# Shaping a helical minibinder against a Sphingomonas immunity protein

The target was immunity protein 8 of a polymorphic toxin system from Sphingomonas, possibly a single domain of it.

Target sequence: MQAELRSLFSSDVDDLRSHAPGEAFCVTLRALIGPSGLPGEESFDFEVCSPDWLAAEVERDVLVSGRFHLFMARFDYEAVERYVAKRVAQATGTDWAEVAAKLARWSRWEFED

The site took in strand residues R30, G34, P35, E42 and S43, a loop from L38 to E41, D95 with the helical W96 and A97, and a tail from W109 to D113. All structures and binding effects described here were predicted by computation, and none was measured in a laboratory.

The starting binder had 80 residues: VDEFLAYGLSIAEILERYIFRKYRRGRISEELMEELLRELYGIVYDFYERLGRGDPEVSQEELFREFRERLRRIVRRLRA

This is the structural model for those sequences.
Amino acid sequence: MQAELRSLFSSDVDDLRSHAPGEAFCVTLRALIGPSGLPGEESFDFEVCSPDWLAAEVERDVLVSGRFHLFMARFDYEAVERYVAKRVAQATGTDWAEVAAKLARWSRWEFED
Amino acid sequence: VDEFLAYGLSIAEILERYIFRKYRRGRISEELMEELLRELYGIVYDFYERLGRGDPEVSQEELFREFRERLRRIVRRLRA
Repeated sequence: MQAELRSLFSSDVDDLRSHAPGEAFCVTLRALIGPSGLPGEESFDFEVCSPDWLAAEVERDVLVSGRFHLFMARFDYEAVERYVAKRVAQATGTDWAEVAAKLARWSRWEFED
Repeated sequence: VDEFLAYGLSIAEILERYIFRKYRRGRISEELMEELLRELYGIVYDFYERLGRGDPEVSQEELFREFRERLRRIVRRLRA
């Protein structure tokens, strides 16, 4: 069983390709991913953040988990899309539970917190 | 057909484990856990029966979409 990326979007940003935030940013993304050759998809959420955003967050909260975060100095949607596509292509297994567990290593799966 | 069932059962098993884990961690009561498990098993039974019977007005894709949405309602209750 192989994963397939159906869409990648943000509820907060209308056009991710043209999005150009400042040096401190954190963009929430949702990837809709389902099994190749079958209908349907599940959501896998993650945040793309800058080191400057993280520095401020740690200052406020003292300790911040890095889970479900990707970090880059400048927001570059195409680099994010390439990363997600790579992780989706690597997510293979005997059933969907195994595939989704691999995706959940880097993103928040809707059926598991 | 068998592919839809296998996929649906995998999701249901994942959700069953999630419900048990919430209970073991003290996040939901035993009463809520039992209620959600009964609902889950009923949803799975309906899905299995409707796939096997066939409905001339509802496609297998529609049945699967409905099944998944019912499971998502359980997830929303677990996270509320």

Each candidate was made from the best design so far, called the working design, and compared with it. Mutations always refer to the binder.

## The surface of helix 1

Under E3N and I14V, the predicted interface became neither stronger nor weaker. The mutations removed a charge and shortened a hydrophobic side chain in helix 1. Neither this candidate nor the starting design could be placed reliably on the target, and the start remained the working design.

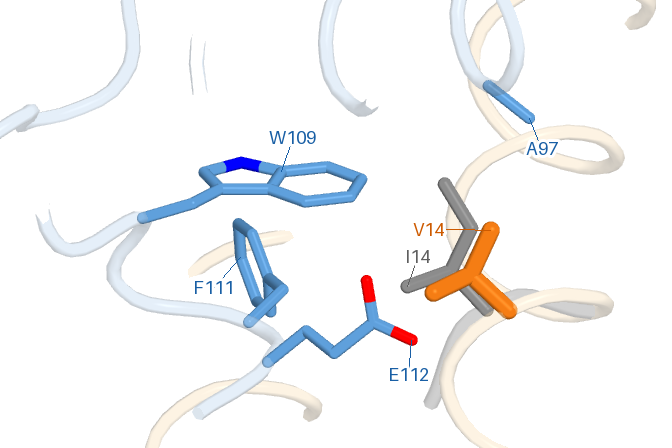
I14V is shown near target A97, W109, F111 and E112, with the old side chain gray, the new one orange and target residues blue. Here and below, any dashes link polar atoms that lie close in one sampled model; the text counts only contacts that most of the models share.

The binder was next changed by V1M, at its N-terminus, and R21E, in helix 1, and predicted binding was impaired. A charge reversal might suit this acidic site poorly, but without a trustworthy pose neither mutation could be blamed.

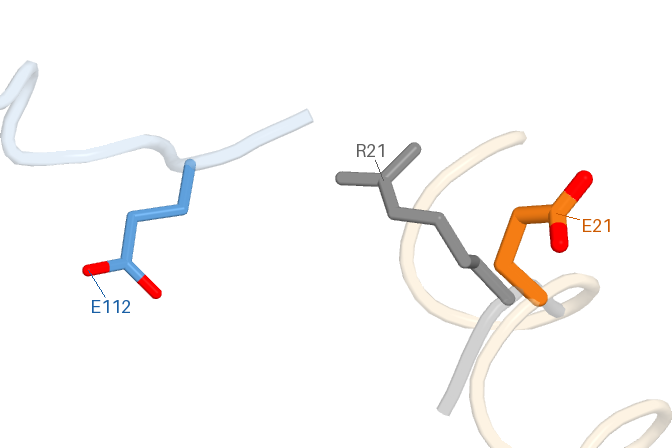
R21E is shown with target E112.

Binding with E3T and Y7Q was predicted to worsen. Helix 1 gave up a charge and an aromatic ring for neutral polar groups, and its placement stayed uncertain.

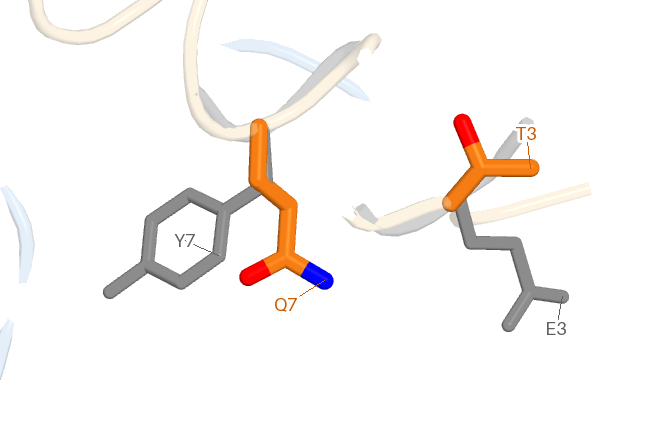
Y7Q and E3T are shown with the old binder laid onto the new pose and no target residue close enough to draw.

With Y7R and F64V in place, modelled binding was weaker than for the working design. Helices 1 and 3 each lost an aromatic ring, but there were no dependable contacts to explain the result.

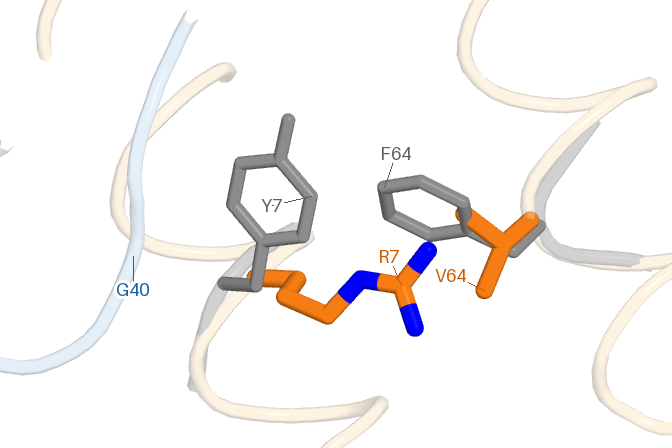
Y7R and F64V are shown near target G40, with the old binder laid onto the new pose.

Under Y7K and Y18N, the interface was expected to weaken. Two tyrosines of helix 1 became a cationic and a small polar residue, again without a settled binding mode. None of these early mutations was kept.

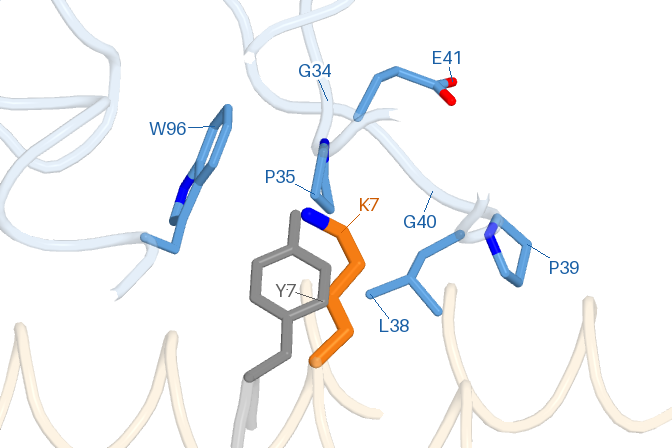
Y7K is shown with target G34, P35, L38 to E41 and W96.

## The early turns of helix 1 and the face of helix 3

The mutations E3P and F64W enhanced predicted binding, and the candidate became the working design. A well-defined pose now appeared. P3, near the start of helix 1 where proline is readily accommodated, rested against target L38. W64 in helix 3 lay on target G40 and formed a hydrogen bond to the backbone of E41, which phenylalanine, lacking the indole NH, could not offer. Either mutation, or both, may have produced the gain.

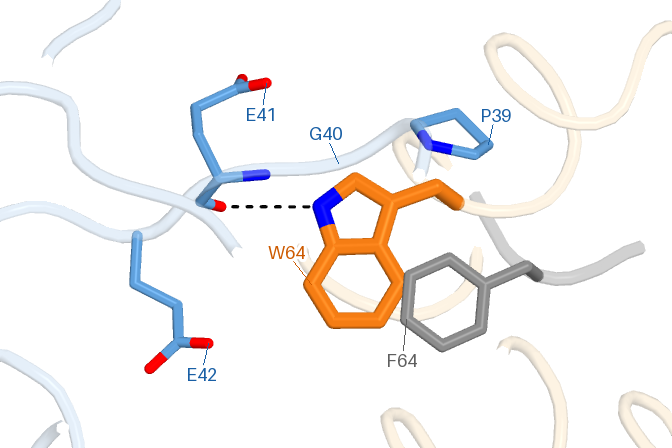
F64W is shown with target P39, G40, E41 and E42.

Computed binding with Y7N and R68W worsened greatly, and the pose became unreliable. Y7 in helix 1 had nestled among target P35, G40, E42 and W96 and hydrogen-bonded to E42. R68 in helix 3 had formed salt bridges with target E41 and E110 and a hydrogen bond to the E41 backbone. Asparagine was probably too small for the first role and tryptophan lacked the charge for the second, although their effects were not separated.

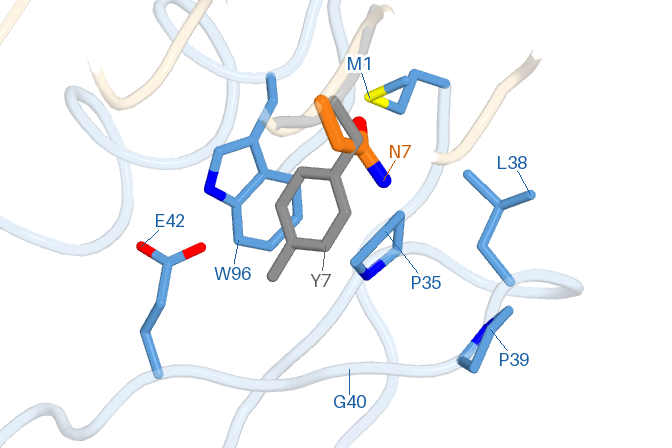
Y7N is shown with target P35, G40, E42 and W96, the variant laid onto the earlier design's pose.

With F4I and S10G in helix 1, predicted binding was weaker than for the working design. Isoleucine still touched target P39, as F4 had, but glycine lost the serine's hydrogen bond to the backbone of target A97 and only grazed that residue. Binder I11 also came away from target W96. The missing hydroxyl and glycine's poor helix propensity were plausible causes, though F4I may have contributed.

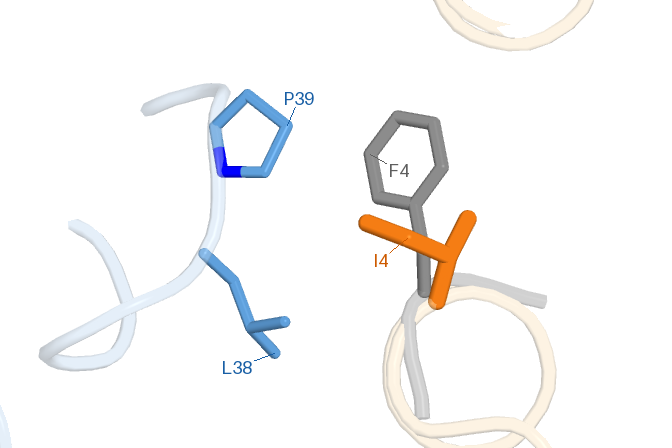
F4I is shown with target L38 and P39.

Under Q60E alone, the modelled interface became weaker. Q60 in helix 3 had leaned on target P39, whereas glutamate found no lasting partner, and W64 lost its hydrogen bond to the target's E41 backbone. A new salt bridge from binder K22 to target D113 did not compensate. Since the two side chains are similar in size, added negative charge beside an acidic loop was the likely cost.

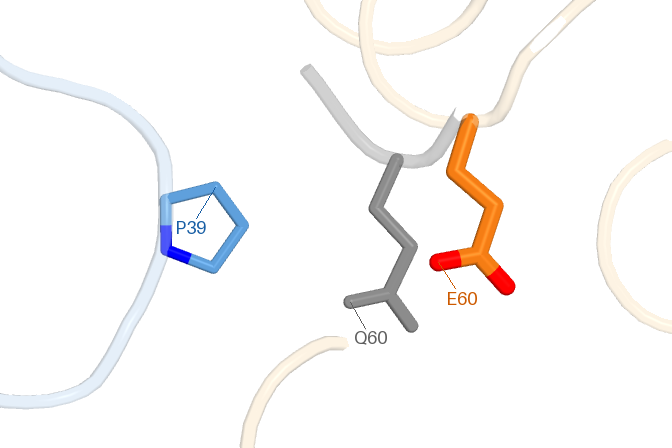
Q60E is shown with target P39.

## Side chains facing the target's tail and L38

The binder was changed by I14L and R79F, and a large impairment of binding was predicted, with no credible pose remaining. I14 in helix 1 had contacted target A97 and W109, while R79 at the end of helix 3 had hydrogen-bonded to the backbone of target E112. Phenylalanine could not donate that bond, and leucine's different branching may have fitted poorly.

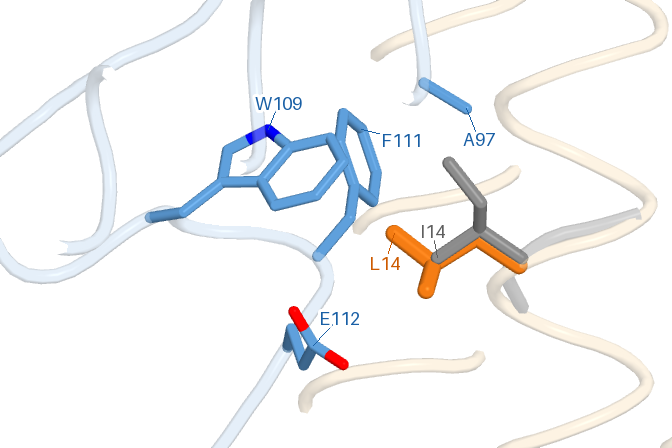
I14L is shown with target A97, W109, F111 and E112, the variant laid onto the earlier design's pose.

Binding with L71G was predicted to worsen sharply, and the binder no longer docked convincingly. L71 in helix 3 had packed against target F111. Glycine removed that hydrophobic contact and may also have destabilized the helix.

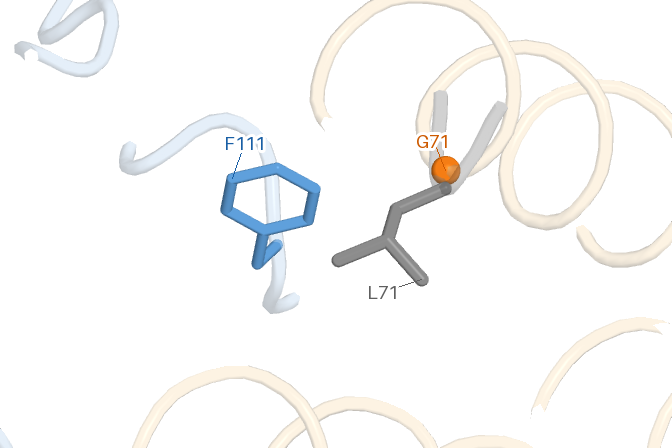
L71G is shown with target F111, the variant laid onto the earlier design's pose.

With P3M in place, expected binding was weaker than for the working design. Methionine still reached target L38, but binder Y7 shifted from G40 toward L38, I11 left W96 and Q60 left P39. Binder R21 gained a salt bridge to target E112, yet the flexible side chain appeared to seat helix 1 less well than proline had.

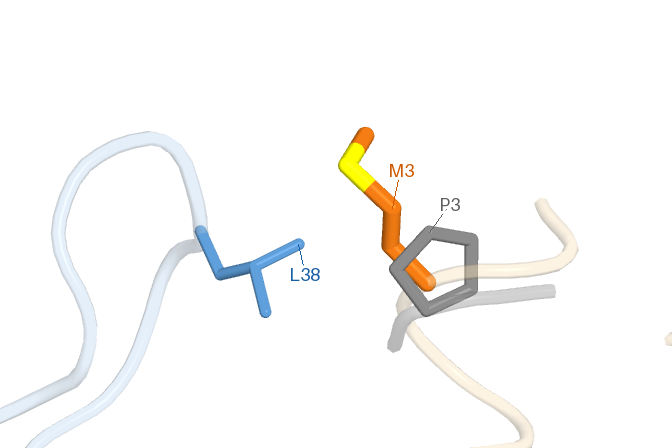
P3M is shown with target L38.

Under P3L, the predicted interface became much weaker, and no reliable pose survived. Together with P3M, this suggested that proline's compact, rigid ring mattered more than hydrophobic bulk beside target L38. The contacts did not explain why leucine fared so much worse than methionine. The working design still carried just E3P and F64W.

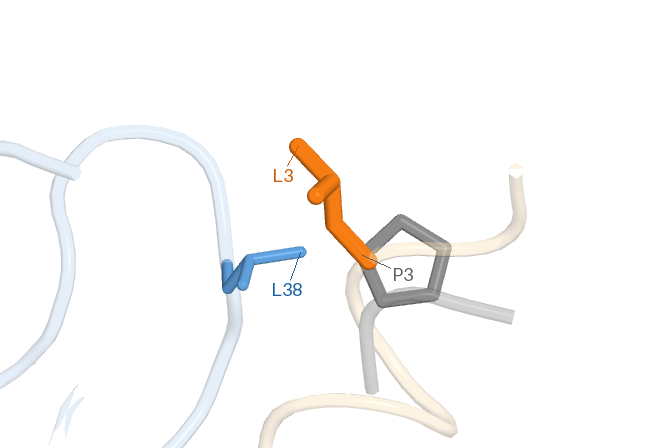
P3L is shown with target L38.

## The middle of helix 1 and its neighbours across the interface

The single mutation L15I greatly enhanced predicted binding and was carried forward. L15 in helix 1 had made no consistent contact, whereas isoleucine packed against target F111, and binder Y18 gained a hydrogen bond to the F111 backbone. Binder R68 lost its salt bridge to target E41, while R72 moved away from the like-charged target R30. Because the two residues are isomers, the gain probably reflected shape, with β-branching bringing nonpolar surface to the aromatic ring.

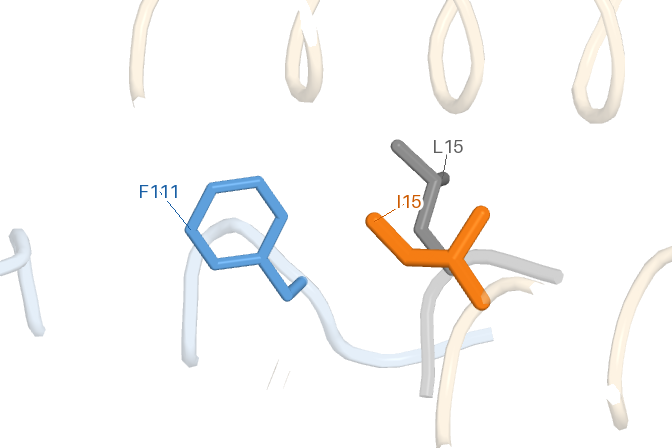
L15I is shown with target F111.

Modelled binding with I14V and Y18S improved, giving a new working design. Valine kept the contact with target W109 but lost A97. Y18 had lain against target E112 and D113 and hydrogen-bonded to the backbone of F111 and D113, whereas serine merely touched D113. Meanwhile, binder S10 engaged target W96 and the A97 backbone, and R21 reached D113. Smaller side chains may have let helix 1 settle more closely, but neither mutation was tested alone.

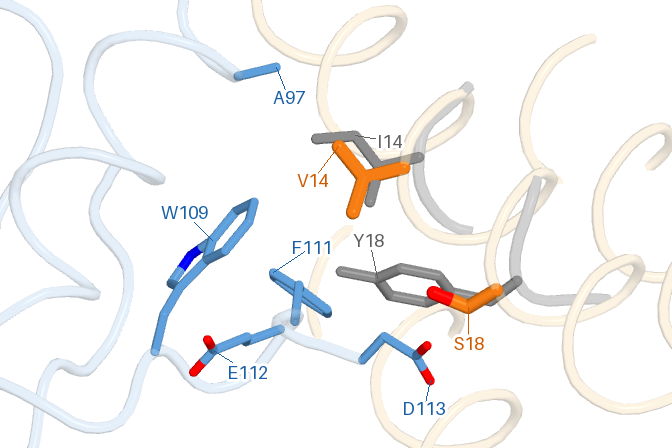
Y18S and I14V are shown with target A97, W109, F111, E112 and D113.

With Y7D and R79H in place, computed binding was far weaker than for the working design, and the pose was no longer dependable. Aspartate replaced the ring lodged among target P35, G40, E42 and W96, and would have put a negative charge beside E42. Histidine was probably too short to keep R79's hydrogen bonds to the backbone of target E110 and E112. Either loss could have been responsible.

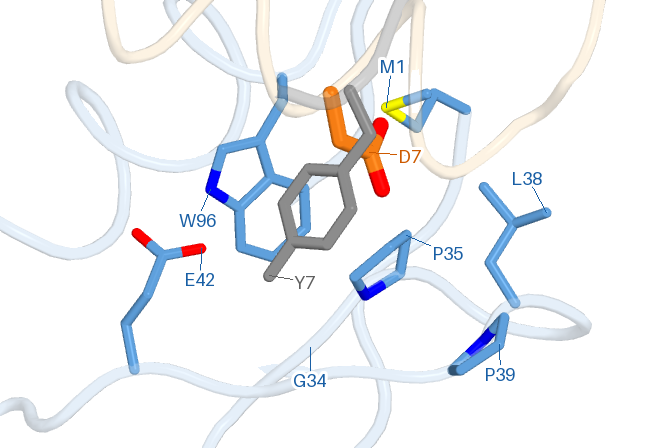
Y7D is shown with target P35, L38, P39, E42 and W96, the variant laid onto the earlier design's pose.

Under L71I and R72W in helix 3, the interface was predicted to weaken. Isoleucine still met target F111, as leucine had. Tryptophan kept R72's packing against target E110 and F111 and avoided the like charge of R30, but exchanged the salt bridge to E110 for a hydrogen bond. Binder I11 also lost target E42, and R68 lost F111. The missing salt bridge or the altered packing may have been the cause, and the candidate was set aside.

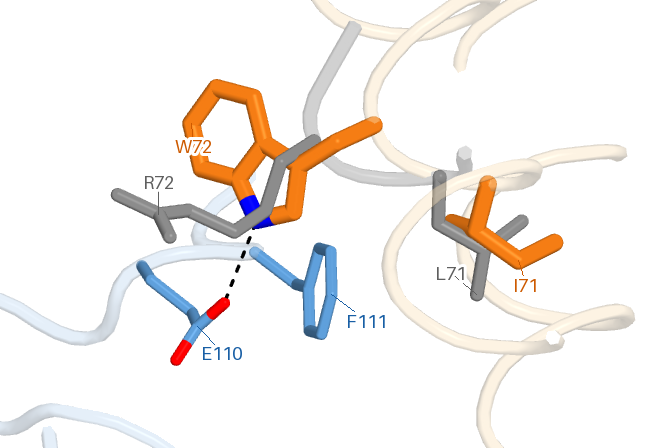
R72W and L71I are shown with target E110 and F111.

## What the target asked of a binder

The best design carried E3P, I14V, L15I, Y18S and F64W. It was predicted to bind far better than the start, through a confidently modelled interface.

Final sequence: VDPFLAYGLSIAEVIERSIFRKYRRGRISEELMEELLRELYGIVYDFYERLGRGDPEVSQEELWREFRERLRRIVRRLRA

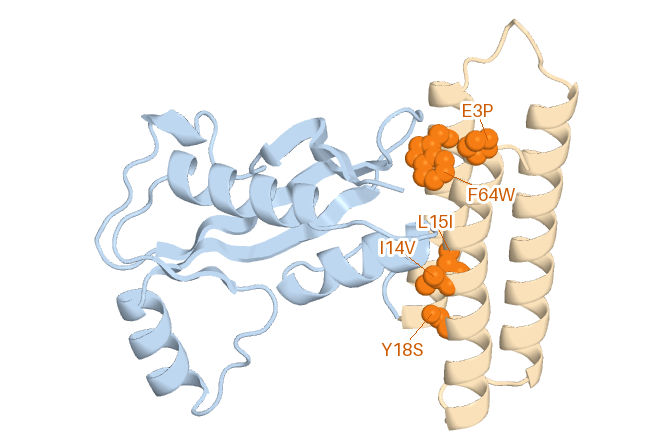
The final complex is shown with the target pale blue, the binder pale orange and the side chains that differ from the start as orange spheres.

The predictions favored a hydrophobic cluster around target F111, built from binder I11, I15, L71 and V75. Single mutations supported isoleucine over leucine at position 15 and argued strongly against glycine at 71. Along the target's L38–E41 loop, they favored proline over methionine or leucine at 3, and neutral glutamine over glutamate at 60.

Other preferences rested on paired mutations and were less certain. The models favored aromatic hydrogen-bond donors at 7 and 64, serine at 10 beside the target's A97 backbone, and small residues at 14 and 18. They also favored long, cationic side chains facing the acidic tail, with binder R21 meeting target D113, R68 and R72 meeting E110, and R79 bonding to the backbone. The changes to avoid, by these predictions, were removing the ring of Y7, placing glycine in the contacting helices, giving up those arginines and adding negative charge near the target's glutamates.